Nanobody variants against the Kremen protein 2 CUB domain

The target is the CUB domain of mouse Kremen protein 2: CQGNWSAPQGVIYSPDFPDEYGPDRNCSWVLGQLGAVLELTFRLFELADSRDRLELRDVSSGNLLRAFDGAHPPPPGPLRLRTAALLLTFRSDARGHAQGFALTYRGL

The starting nanobody, numbered sequentially along its chain: EVQLLESGGGEVQPGGSLRLSCAASGFTSGTILQSWYRQAPGKQREWVSTIVGHGLTFYAESVKGRFTISRDNAKNTLYLQMSSLRAEDTAVYYCATLLEIRRGGRDYREKYWGQGTLVTVKP

Nothing here is measured in a lab: the structures and the effect of each change are computed predictions.

1. We begin with Leu33Ile+His54Met. In the binder's CDR1, Leu33 rests against target Gly62; in CDR2, His54 touches target Gln2 and hydrogen-bonds to Ser28. What this pair produces is weaker predicted binding, so the start remains our parent sequence. The variant cannot be placed reliably. Methionine may miss histidine's hydrogen bond, but either change could be responsible.

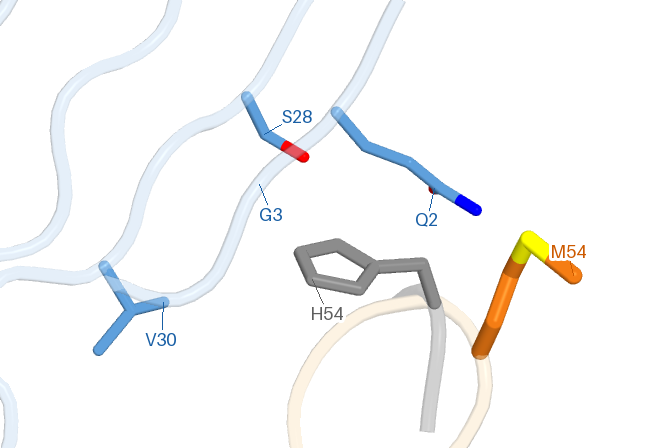
His54Met overlaid on the parent's pose near target Gln2 and Ser28, with the old side chain gray, the new orange and target residues blue. Only one of the repeated predictions is pictured each time, with dashes for its possible hydrogen bonds; the description keeps to bonds found in a majority of the models.

2. Next is Thr50Ile+Phe58Trp, in CDR2. Both original residues contact target Val59, and Phe58 also meets target Val30 and Ala85. We flag this design as probably looser than the parent sequence. No dependable binding arrangement emerges; perhaps the larger side chains crowd this patch.

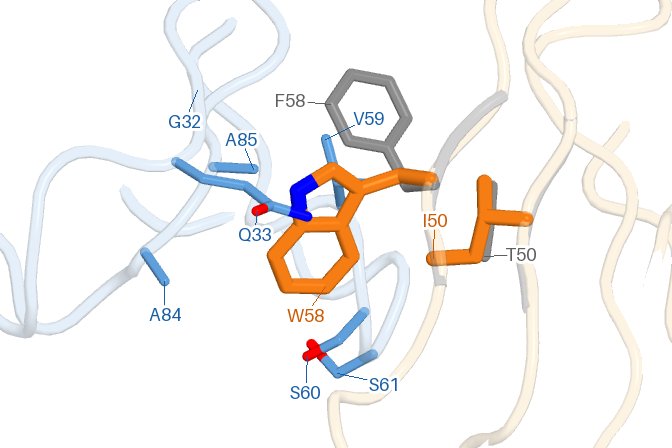
Thr50Ile+Phe58Trp overlaid on the parent's pose, near target Val59 and Ala85.

3. His54Asp changes only the histidine beside target Gln2 and Ser28. Checked in silico, it looks like a downgrade. Its position on the target is uncertain, but a short, charged aspartate may replace the ring poorly in this setting.

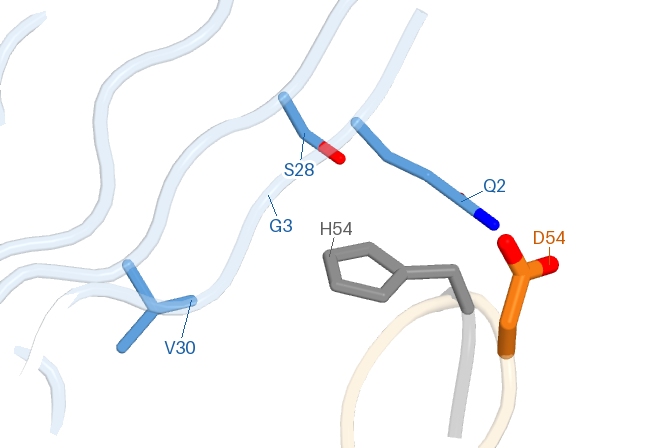
His54Asp overlaid on the parent's pose, near target Gln2 and Ser28.

4. Arg109Glu+Lys111Glu reverses two CDR3 charges. Arg109 forms a salt bridge with target Glu55, close to target Arg57 and Arg91, while Lys111 hydrogen-bonds to the target's Ser61 backbone. Probably, this leaves the nanobody binding less tightly. We get no trustworthy complex, though repulsion from target Glu55 is a plausible cost.

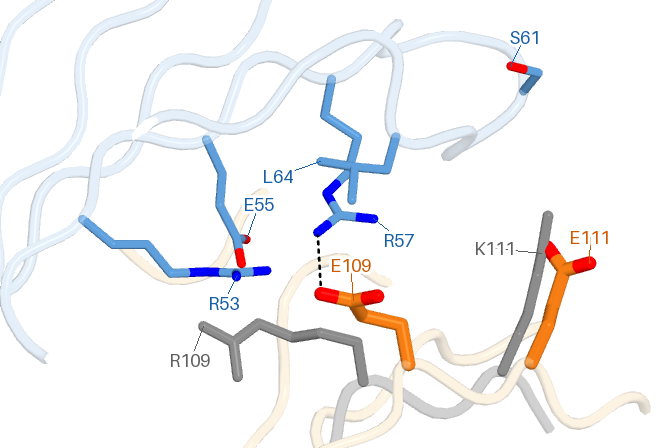
Arg109Glu+Lys111Glu with target Glu55, Arg57 and Ser61.

5. His54Ser puts a small hydroxyl side chain where histidine meets target Gln2 and Ser28. What it produces is weaker predicted binding. The new contacts are unresolved; losing the ring's packing may be the cause.

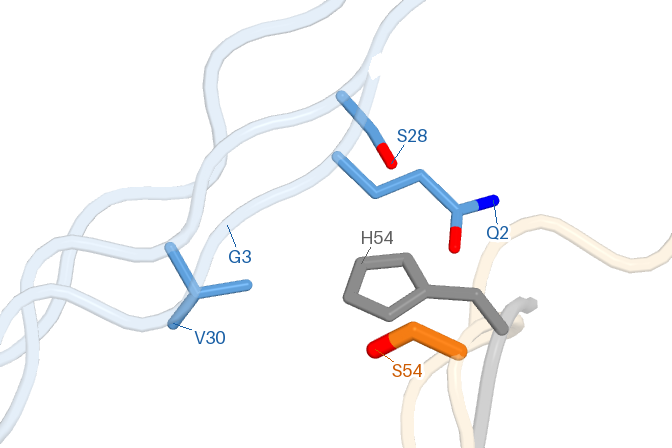
His54Ser with target Gln2, Ser28 and Val30.

6. His54Ser+Leu56Thr repeats that change and also replaces CDR2's Leu56, which lies against target Asn4 and Val30. We flag it as probably far tighter, and it becomes the parent sequence. Ser54 only grazes the target, Thr56 contacts target Val30, and binder Val52 eases away from that valine. Comparison with design 5 points to Thr56, whose smaller, partly polar side chain may suit these strands better than leucine.

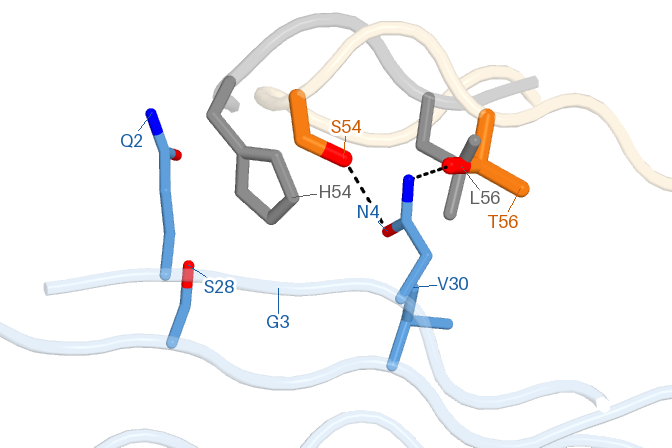
His54Ser+Leu56Thr with target Gln2, Asn4 and Val30.

7. Now take Ile32Trp+Asp107Tyr. CDR1's Ile32 just brushes target Leu87, and CDR3's Asp107 forms a salt bridge with target Arg91. Checked computationally, this looks like a step down. Trp32 reaches target Asn26 and Thr89, while Tyr107 lies against and hydrogen-bonds to target Arg91. The added contact may not repay the lost charge pairing.

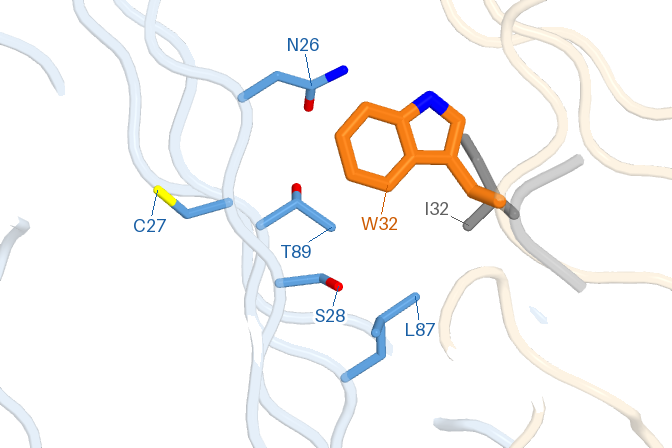
Ile32Trp with target Asn26, Leu87 and Thr89.

8. Val52Ile+Asp107Leu alters a CDR2 valine that skims target Val30, along with the aspartate paired with target Arg91. Probably, this leaves the nanobody binding far less tightly. Its placement is unreliable. Leucine cannot keep the salt bridge, although extra bulk at position 52 could also matter.

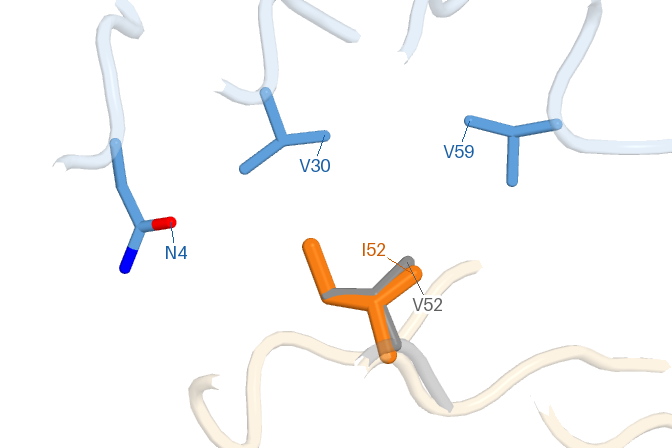
Val52Ile overlaid on the parent's pose, near target Val30 and Val59.

9. Consider Ser54Asp+Phe58Val. Ser54 lightly touches target Gln2 and Val30, while Phe58 spreads across target Val30, Gly32, Gln33, Val59 and Ala85. What the pair produces is essentially unaltered predicted binding, so the parent sequence stays. Asp54 meets target Gln2 and hydrogen-bonds to Ser28, while Val58 retains only target Val59. A gain at one position may offset a loss at the other.

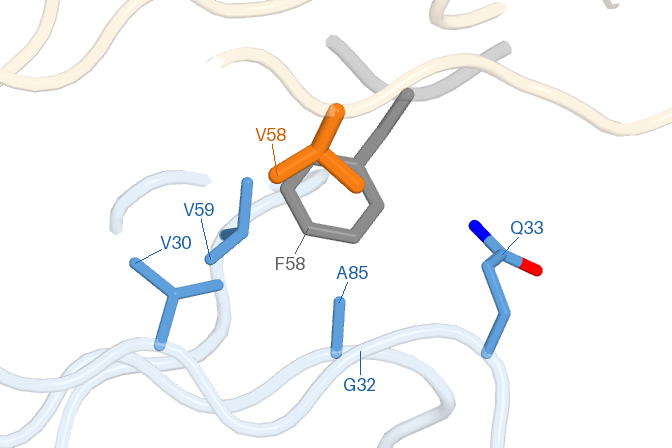
Phe58Val with target Val30, Val59 and Ala85.

10. Phe58Tyr+Arg102Gln adds a hydroxyl to that same ring and removes a CDR3 positive charge near target Arg91. We flag this as probably far looser than the parent sequence. Tyr58 keeps most of the ring's contacts, but both it and binder Lys64 lose target Gln33, and Gln102 finds no steady partner. The hydroxyl may disturb that loop contact, though neither change is tested alone.

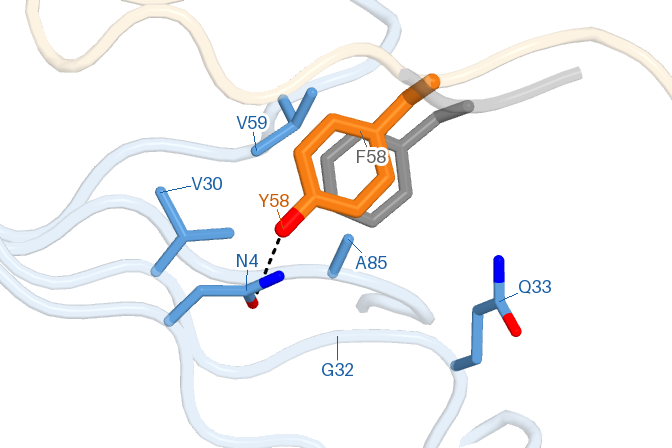
Phe58Tyr with target Val30, Gln33 and Val59.

11. Thr56Met+Glu100Ala replaces the threonine on target Val30 and a CDR3 glutamate salt-bridged to target Arg91. Checked in silico, it looks like a major downgrade. No convincing complex is modelled. The lost charge pair, the longer side chain at 56, or both could explain it.

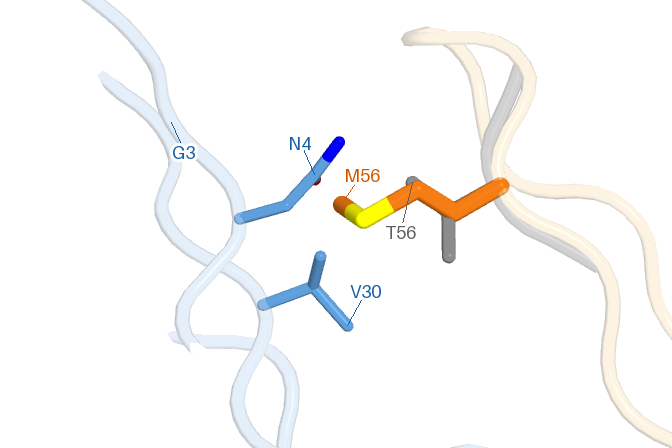
Thr56Met overlaid on the parent's pose, near target Asn4 and Val30.

12. Ser54Gly removes the side chain that grazes target Gln2 and Val30. Probably, it leaves the nanobody binding less tightly. Glycine keeps only a faint touch on target Gln2, and its flexibility may also loosen CDR2.

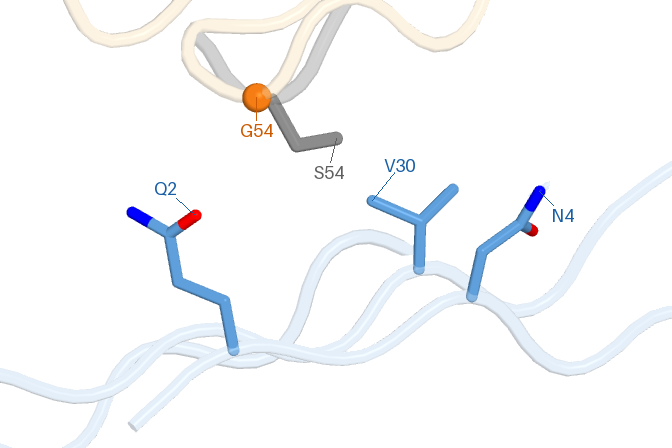
Ser54Gly with target Gln2, Asn4 and Val30.

13. Ser54His swaps that same lightly engaged serine for the starting histidine, now alongside Thr56. What it produces is tighter predicted binding, and this becomes the parent sequence. His54 sits against target Gln2, Ser28 and Val30 and hydrogen-bonds to Ser28, while binder Val52 closes onto target Val30 again. Histidine probably helps by combining packing with a polar bond.

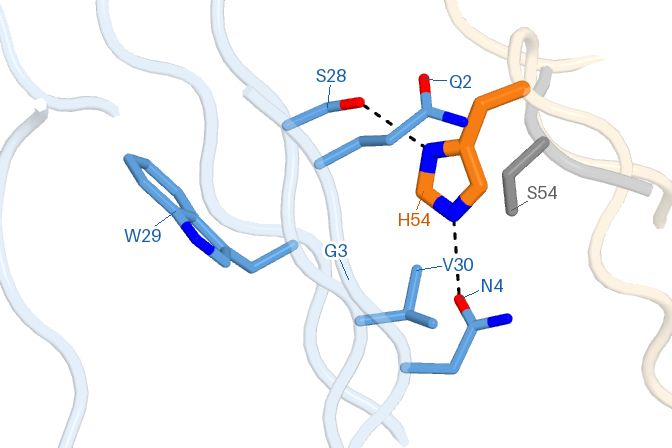
Ser54His with target Gln2, Ser28 and Val30.

14. Leu33Arg+His54Phe changes the leucine against target Gly62 and the histidine bonded to target Ser28. We flag it as probably much looser than the parent sequence. With no reliable structure, we can only infer why: phenylalanine cannot make that hydrogen bond, and arginine may bring positive charge near target Arg57.

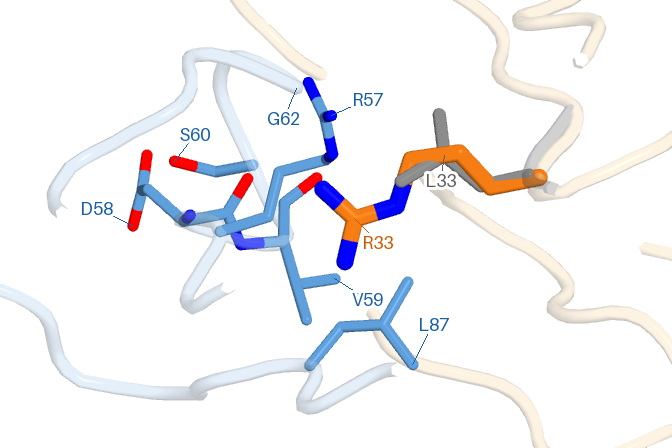
Leu33Arg overlaid on the parent's pose, near target Arg57 and Gly62.

15. Arg109Trp replaces the arginine that pairs with target Glu55 near target Arg57. Checked computationally, it looks like a large step down. The new contacts are uncertain, but this single change, together with design 4, suggests that the salt bridge outweighs the nearby repulsion.

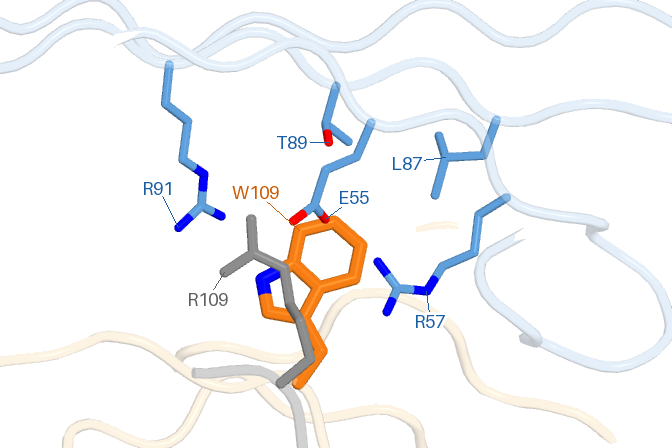
Arg109Trp with target Glu55, Arg57 and Arg91.

16. Phe58Leu+Lys111Met changes the ring spanning target Val30, Val59 and Ala85, and the lysine bonded to the target's Ser61 backbone. Probably, this leaves the nanobody binding more tightly, and it becomes the parent sequence. Leu58 keeps only target Val30, and Met111 skims target Ser61 and Gly62. Binder framework residue Tyr37 settles against target Ser60 but loses its bond to Ser61. These mostly reduced contacts do not explain the gain.

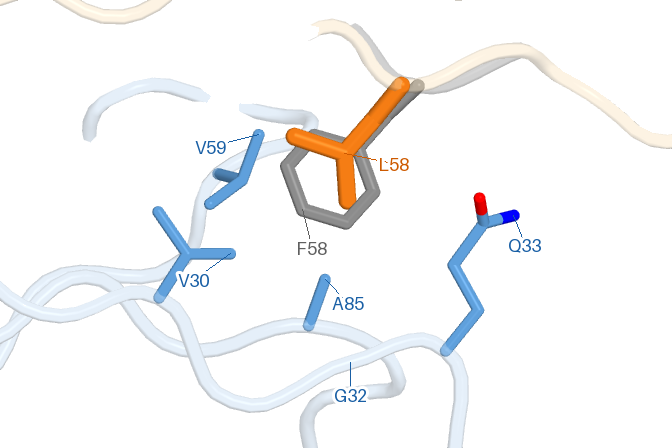
Phe58Leu with target Val30, Val59 and Ala85.

17. Now comes Val52Ile+Thr56Arg. Val52 contacts target Val30 and Leu87, and Thr56 contacts target Asn4 and Val30. What this produces is far weaker predicted binding. Ile52 keeps target Leu87 and Arg56 lies along target Gly3 and Asn4, but both leave Val30, and binder His54 loses target Ser28. The added bulk may push CDR2 out of place.

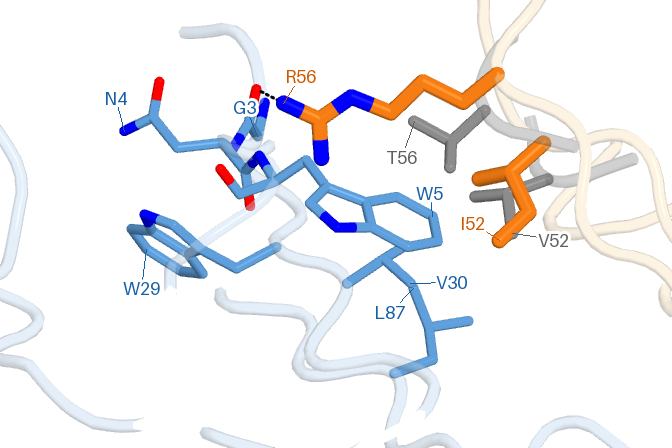
Val52Ile+Thr56Arg with target Asn4, Val30 and Leu87.

18. Take His54Trp+Met111Leu. His54 touches target Gln2 and Trp29 and hydrogen-bonds to Ser28; Met111 brushes target Ser61 and Gly62. We flag this as probably far looser than the parent sequence. Trp54 packs broadly but bonds to target Asn4 instead of Ser28, binder Thr56 leaves target Val30, and Leu111 hardly reaches target Ser61. The larger ring may shift CDR2, though its effect is not isolated.

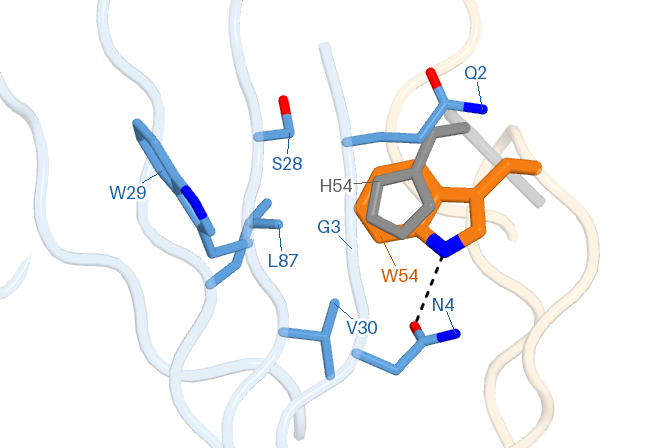
His54Trp with target Asn4, Ser28 and Val30.

The best overall is design 16, which carries Leu56Thr+Phe58Leu+Lys111Met, has a confidently modelled interface and is predicted to bind far more tightly than the start: EVQLLESGGGEVQPGGSLRLSCAASGFTSGTILQSWYRQAPGKQREWVSTIVGHGTTLYAESVKGRFTISRDNAKNTLYLQMSSLRAEDTAVYYCATLLEIRRGGRDYREMYWGQGTLVTVKP

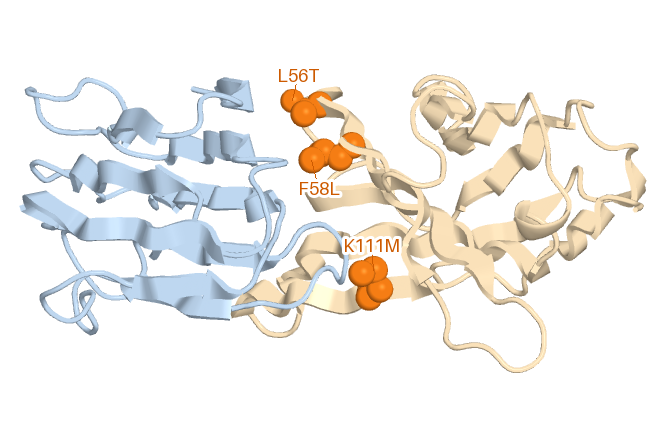
The whole final complex, with the target pale blue, the binder pale orange and the side chains of Leu56Thr+Phe58Leu+Lys111Met as orange spheres.

So what does this target want? The predictions favor a compact CDR2 around target Val30. The clearest preferences are a small, polar threonine at binder position 56 and a histidine at 54 that bonds to target Ser28. Valine at 52 and leucine at 58 supply modest hydrophobic contact, although Leu58's benefit cannot be separated from Met111's.

In CDR3, the predictions favor complementary charges: binder Arg109 for target Glu55 and, less certainly, acidic residues at 100 and 107 near target Arg91. Binder Tyr37, Trp47 and Thr50 meet the target's Val59–Ser60 loop, and binder Leu98 meets target Arg57, though none is varied alone.

The predictions argue against giving up those charge pairs, placing long side chains at 56, or enlarging 52, 54 or 58, with much of that evidence coming from paired changes. On this surface, more contact does not by itself mean tighter predicted binding.